Student: The target is the two-component system response regulator AtoC from Hyphomicrobiales, possibly just one domain of it: MACILVVDDIPGVRKSIAAGLKRLGHEVLEAGNGREALDLATGRATDLVITDMLMPEMDGVDLIDLLNEAPGKTPRILAMSGGGTFVTSQDALTVARQNADAVLEKPFDTVELCDAVQSLLEKGAT

The starting design is a minibinder of 71 residues: MTRMEKAYRIVMESFDSEDAQRAARFLIARWLKAKAAGDKEKQERYLRTFFKTLRGLLPPGDFEELYREAQ

Predicted starting complex, target first:
């Protein structure tokens, strides 16, 4: 069981991810933007942050930078971004691969999500 | 021209690396947004993130040239 923060400005996507992780027995926090996410992550110990890279105002790059600069234990970071042919999504994924612990390209299914989460939580245990 | 703007130009004009150019494009857009908002802390963070990201994407010699020339 881990404390996982899910950050996505699209409520349906965010809630679907949170529901899947709760079914796995994790404690799940939700944030609709990067500022809210940062407040939650600095206010309690968080093992993993799952964040969309493209969000209004404070995007995933901002959040990743601020989490890494915060005092204390840095959570593992799983970055999400839409894939396909959109240039901004590919650019965001390129930056995410260099700055997050893992990346998931949307769309992904429950198995892909669970595998990525399990892998990151196991690496944090070692 | 600022260090960020020089670094961006060097990446786009001097290196034939699609990944480096993608990262530079993404980060300059965020840096410009921070500059327009007058947010100097975010500007500095994006500059640091720019060099951190490009260090992982460029051969060491190319990164050293980028870093040196963007001063």

Where do they meet?

Tutor: The structures and every change in binding here are predictions, not measurements. The target site is mostly helical. It has a nonpolar patch around Val61, Ala92 and Val95, acidic groups at Asp59, Asp62, Asp65, Glu69 and Asp91, and polar side chains at Thr94, Gln98 and Asn99. The binder lays its second and third helices across this surface. Each mutant of the binder is made from the best design so far and compared with it.

Student: Can you tell me whether T49N damages the interface?

Tutor: No, predicted binding holds at about the same level. Binder Thr49, on the third helix, hydrogen-bonds to target Asp65. Asn49 keeps that bond, rests against Asp65 and adds a hydrogen bond to target Asn99. Elsewhere, binder Arg30, Lys42 and Tyr46 gain contacts with target Val61, the Glu57 backbone and Asp62, respectively. The contacts don't explain why these additions bring no clear benefit. The starting design stays.

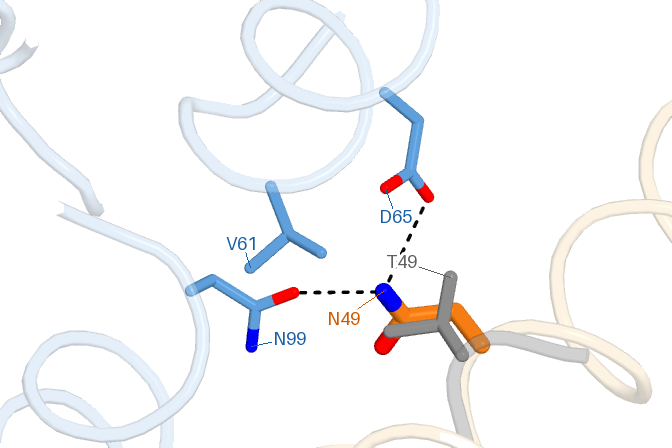
T49N beside target Val61, Asp65 and Asn99, with the old side chain in gray, the new one in orange and target residues in blue. In every panel, a dashed line is a polar contact in that particular model; the text goes by what most predictions agree on, which may be fewer bonds.

Student: In which direction does L27M+K42F push binding?

Tutor: Sharply downward, in the prediction. Binder Leu27, on the second helix, sits against target Val95, while Lys42, on the third, forms a salt bridge with target Asp62. The mutant cannot be placed reliably on the target, so its contacts are unknown. Methionine is more flexible than leucine, and phenylalanine cannot pair with a negative charge. Either mutation could be responsible, and neither is kept.

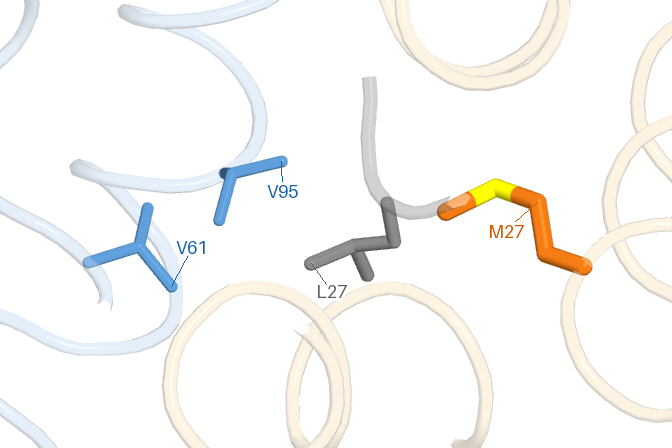
L27M laid onto the earlier design's pose, near target Val61 and Val95.

Student: Is L27A likely to make the binder stickier toward the target?

Tutor: No, it is predicted to be less sticky. No dependable bound arrangement emerges, but alanine is probably too short to reach target Val95 as leucine does. That would leave nonpolar surface less well covered, so the binder keeps Leu27.

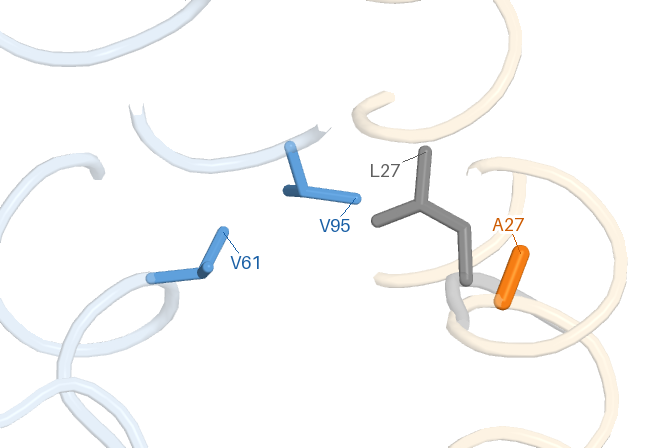
L27A with target Val61 and Val95.

Student: Quick check on R22Y: gain, loss, or wash?

Tutor: A large predicted loss. Binder Arg22, on the second helix, lies against target Asp91 and Thr94. Where the tyrosine mutant would sit is uncertain. A flexible, positive side chain plausibly suits this acidic spot better than a stiff, neutral ring does. Arg22 stays.

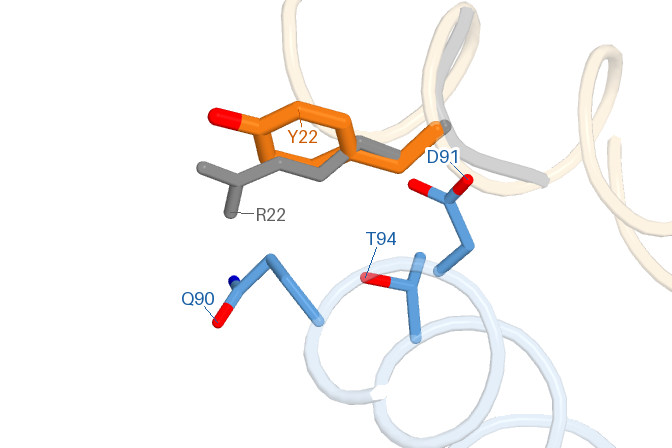
R22Y with target Gln90, Asp91 and Thr94.

Student: Does L27I raise, lower, or preserve binding?

Tutor: It lowers predicted binding and is dropped. The mutant has no clear docking position, so I can't say whether the contact with target Val95 survives. Isoleucine matches leucine in size and is also nonpolar, but it branches closer to the backbone. Together with L27A, this suggests that binder position 27 depends on leucine's reach and shape.

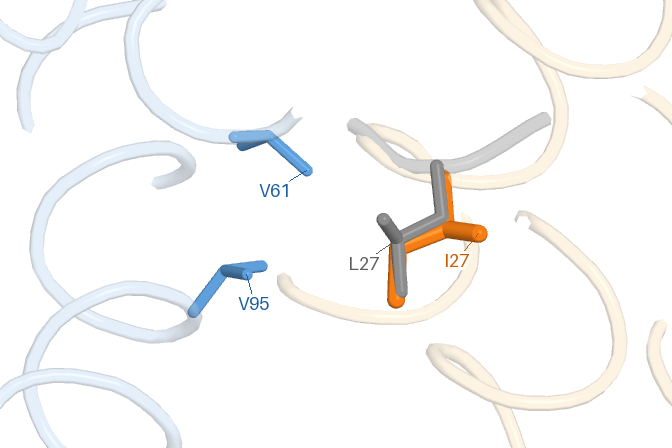
L27I with target Val61 and Val95.

Student: How would you categorise R45K: affinity-enhancing, affinity-reducing, or affinity-neutral?

Tutor: Strongly affinity-reducing, as modelled. Binder Arg45, on the third helix, leans on target Leu66, close to the acidic stretch of the site. The lysine mutant yields no trustworthy complex. Since the positive charge remains, the likely difference is arginine's longer reach or its broad, flat guanidinium group. The binder keeps its arginine.

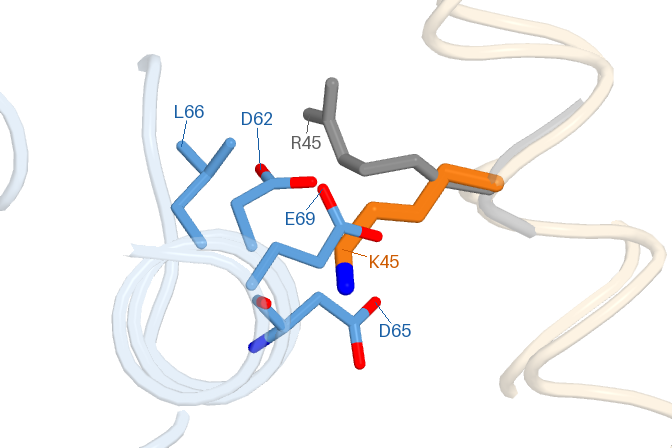
R45K overlaid on the earlier design's pose, with target Asp62, Asp65, Leu66 and Glu69.

Student: Would F26Y+T49K damage the interface?

Tutor: Yes, binding is expected to suffer badly. Binder Phe26, on the second helix, nestles among target Val61, Asp91, Ala92 and Val95, and binder Thr49 hydrogen-bonds to target Asp65. The new contacts cannot be read with confidence. Tyrosine may push a hydroxyl into mostly nonpolar surroundings, or lysine may be too long for threonine's place. The two effects can't be separated, and both mutations are discarded.

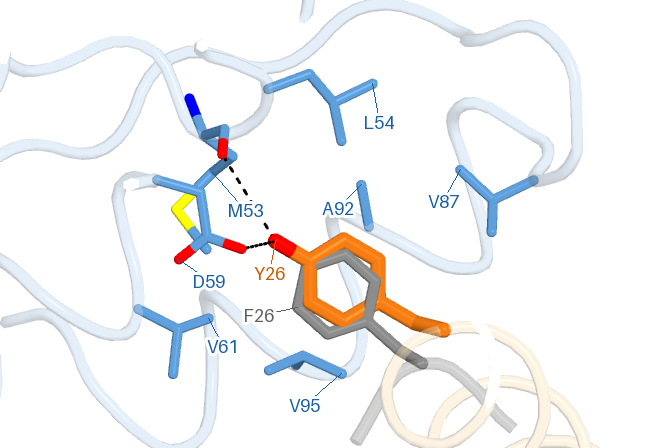
F26Y among target residues including Leu54, Val61, Ala92 and Val95.

Student: Which way does R30H+K33H move binding?

Tutor: Far downward, by prediction. Both positions are on the binder's second helix. Arg30 makes a salt bridge with target Asp59, whereas Lys33 has no consistent partner on the target. The mutant's placement is unresolved. Histidine is shorter and mostly uncharged at neutral pH, so the pair may forfeit both that bridge and some general attraction to the acidic surface. The starting design remains the best so far.

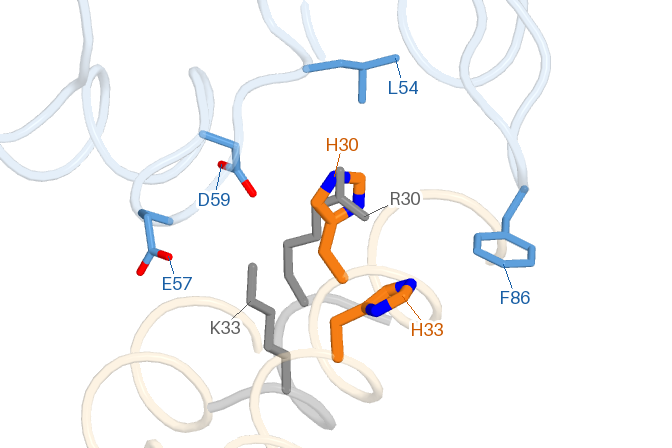
R30H+K33H with target Leu54, Glu57, Asp59 and Phe86.

Student: Is L57I likely to make the binder stickier?

Tutor: Yes, it is predicted to be stickier. Binder Leu57, on the third helix, rests against target Gln98, and Ile57 does too. Further back along that helix, binder Tyr46 now also presses against target Asp62, its hydrogen-bond partner in the starting design. The different branching may seat the helix a little differently, though that is an inference. The L57I mutant becomes the best design so far.

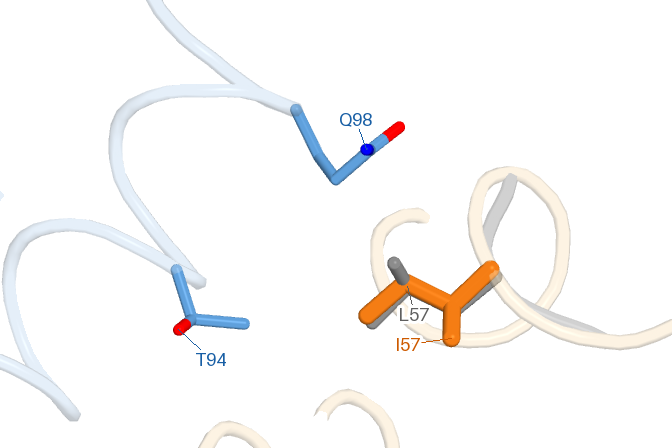
L57I with target Thr94 and Gln98.

Student: On that background, is R22Y+K42R a gain, a loss, or a wash?

Tutor: A heavy computed loss, and the pair is not kept. Binder Arg22 still lies against target Asp91 and Thr94 in the best design so far, while binder Lys42 now has no lasting target contact. The mutant finds no convincing position. R22Y was very harmful alone, which makes it the likelier cause, but K42R has not been judged separately.

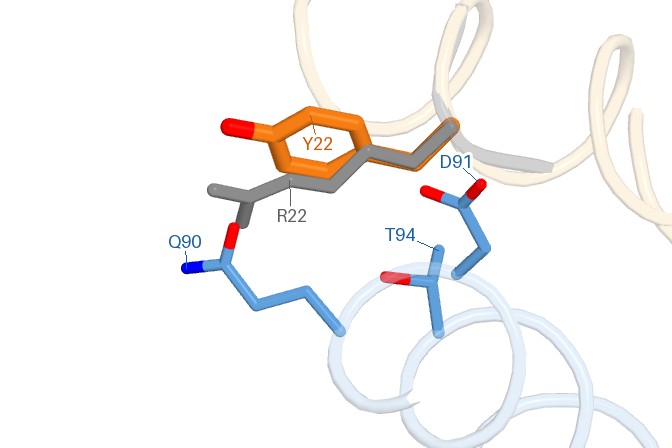
R22Y beside target Gln90, Asp91 and Thr94.

Student: Tell me whether A23G raises, lowers, or preserves binding.

Tutor: It lowers predicted binding greatly. Binder Ala23, on the second helix, only grazes target Thr94 and Val95, and the glycine mutant has no reliable bound structure. Such light contact hardly explains so large a drop. Glycine makes the backbone more flexible and tends to destabilise helices, so it may loosen the segment carrying binder Arg22, Phe26 and Leu27. Ala23 is retained.

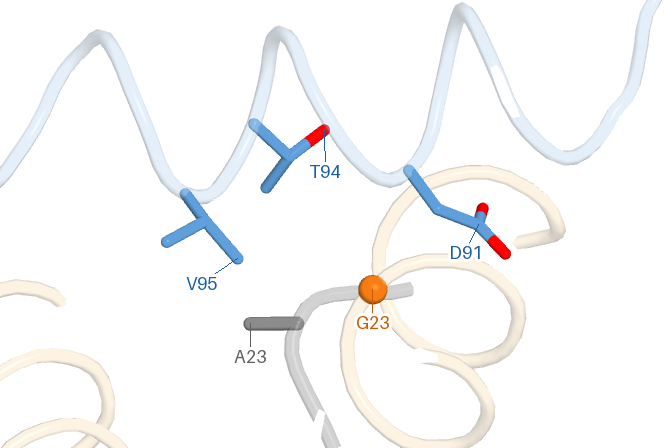
A23G placed on the earlier design's pose, near target Asp91, Thr94 and Val95.

Student: Is R45D affinity-enhancing, affinity-reducing, or affinity-neutral?

Tutor: Affinity-reducing by a wide margin, in the prediction. In the best design so far, binder Arg45 forms salt bridges with target Asp62 and Asp65 and lies along Asp65 and Leu66. The mutant's contacts are uncertain, but a short, negative aspartate would probably be repelled there. Since lysine also fared poorly, charge alone seems insufficient, and arginine's shape likely matters too. Arg45 stays.

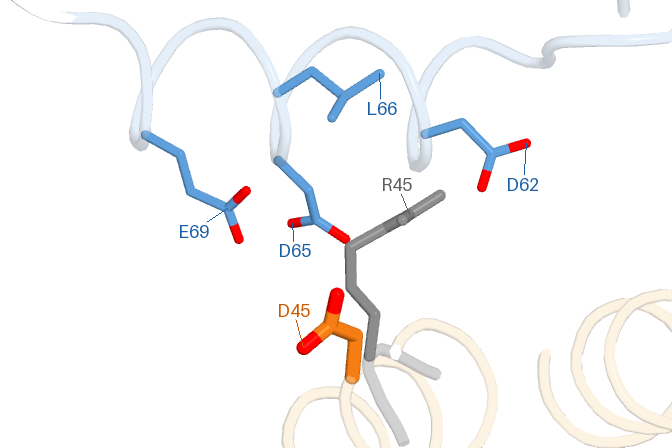
R45D with target Asp62, Asp65, Leu66 and Glu69.

Student: Does D19A+W31Y damage the interface?

Tutor: No, it is predicted to benefit binding. Both positions lie on the binder's second helix. Asp19 sits against target Thr94, which Ala19 merely brushes, and neither Trp31 nor Tyr31 touches the target consistently. The contacts therefore don't explain the gain. Removing a negative charge near an acidic target could help, as could alanine's preference for helices or a better fit of tyrosine within the binder. Neither mutation can take the credit alone, and both join L57I in the best design so far.

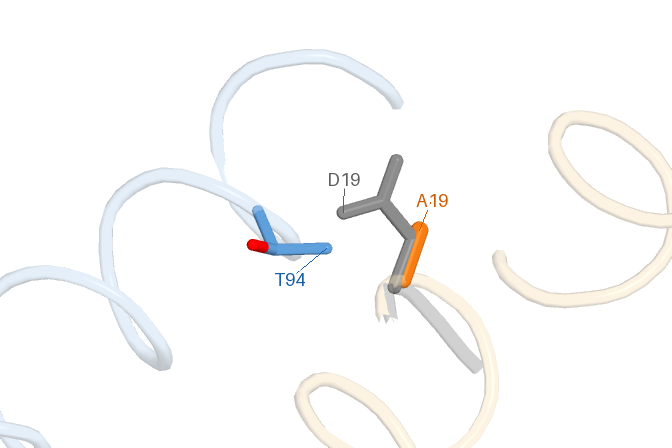
D19A with target Thr94.

Student: In which direction does R3E push binding?

Tutor: Upward, as computed. Position 3 is on the binder's first helix, and neither arginine nor glutamate there makes a steady contact with the target, so the interface offers no direct explanation. Glutamate near the start of a helix can interact favorably with the helix dipole, which might steady the fold. The result also cautions against assuming that a more positive binder always suits an acidic site. R3E is carried forward.

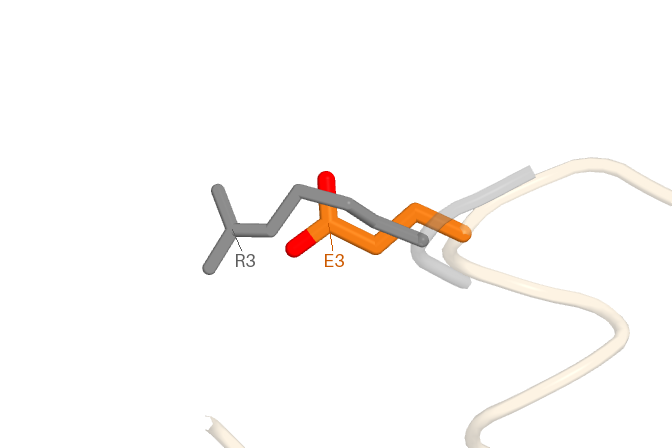
R3E, with no target residue close enough to be drawn.

Student: Would F26S+Y46H make the binder stickier?

Tutor: No, it is expected to be far less sticky. Binder Phe26 now contacts target Leu54 as well as Val61, Asp91, Ala92 and Val95. Binder Tyr46, on the third helix, rests against target Asp62 and hydrogen-bonds to it. The mutant gives no credible bound arrangement. Small, polar serine would probably leave the nonpolar patch uncovered, and histidine may not reach as far as tyrosine's hydroxyl. Their shares of the loss are unknown, and neither is kept.

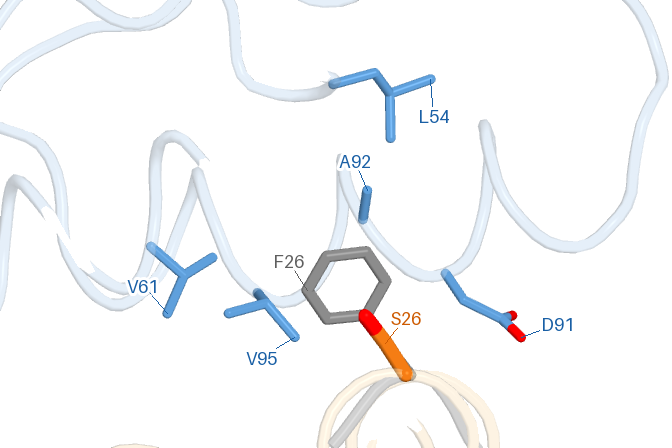
F26S with target Leu54, Val61, Asp91, Ala92 and Val95.

Student: And A23G on the present background: gain, loss, or wash?

Tutor: Again a large predicted loss. Binder Ala23 still only skims target Thr94 and Val95, and the glycine mutant again cannot be positioned with confidence. The same result on two backgrounds supports the idea that alanine's methyl group matters, perhaps by steadying the helix or filling a small gap. Ala23 stays.

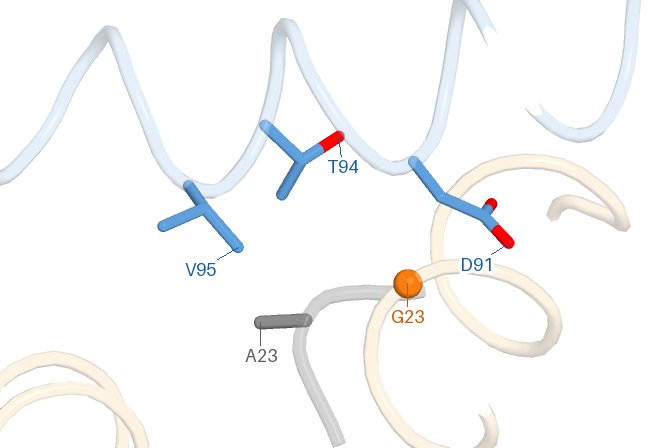
A23G superimposed on the earlier design's pose, with target Asp91, Thr94 and Val95.

Student: Which design is best overall?

Tutor: The one carrying R3E+D19A+W31Y+L57I. Its predicted binding is far better than the starting design's, and its interface is modelled with confidence. Its sequence is: MTEMEKAYRIVMESFDSEAAQRAARFLIARYLKAKAAGDKEKQERYLRTFFKTLRGILPPGDFEELYREAQ

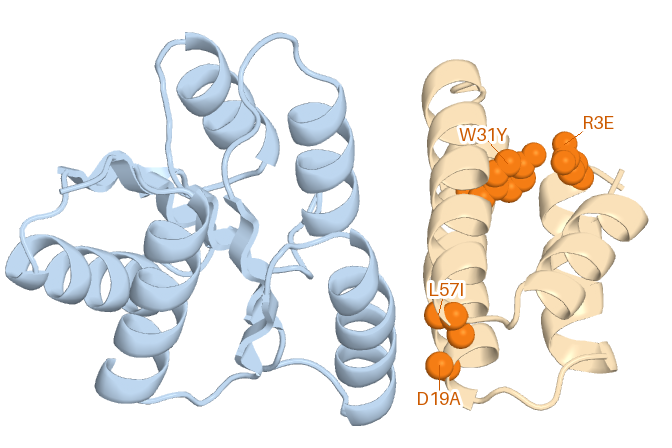
The whole final complex, with the target in pale blue, the binder in pale orange and the side chains that differ from the start as orange spheres.

Student: So what does this target want from a binder?

Tutor: The predictions favor a nonpolar core bordered by arginines. Binder Phe26 covers the target patch of Leu54, Val61, Ala92 and Val95, with binder Leu27 beside it on Val95. Around them, binder Arg22 and Arg25 pair with target Asp91, Arg30 with target Asp59, Arg45 with target Asp62 and Asp65, and Arg48 with target Glu69. Binder Tyr46, Thr49 and Thr53 supply hydrogen bonds to target Asp62, Asp65 and Asn99, respectively, and asparagine serves about as well at position 49.

They disfavor glycine at binder position 23, a shorter or differently branched side chain at 27, tyrosine at 22, and lysine or aspartate at 45. Replacing binder Phe26, Arg30 or Tyr46 also looks risky, though that evidence comes only from paired mutations. Overall, the predictions favor keeping the core and its arginines intact while adjusting the edges and the supporting fold, as with Ile57 against target Gln98, Ala19 together with Tyr31, and Glu3 on the binder's first helix.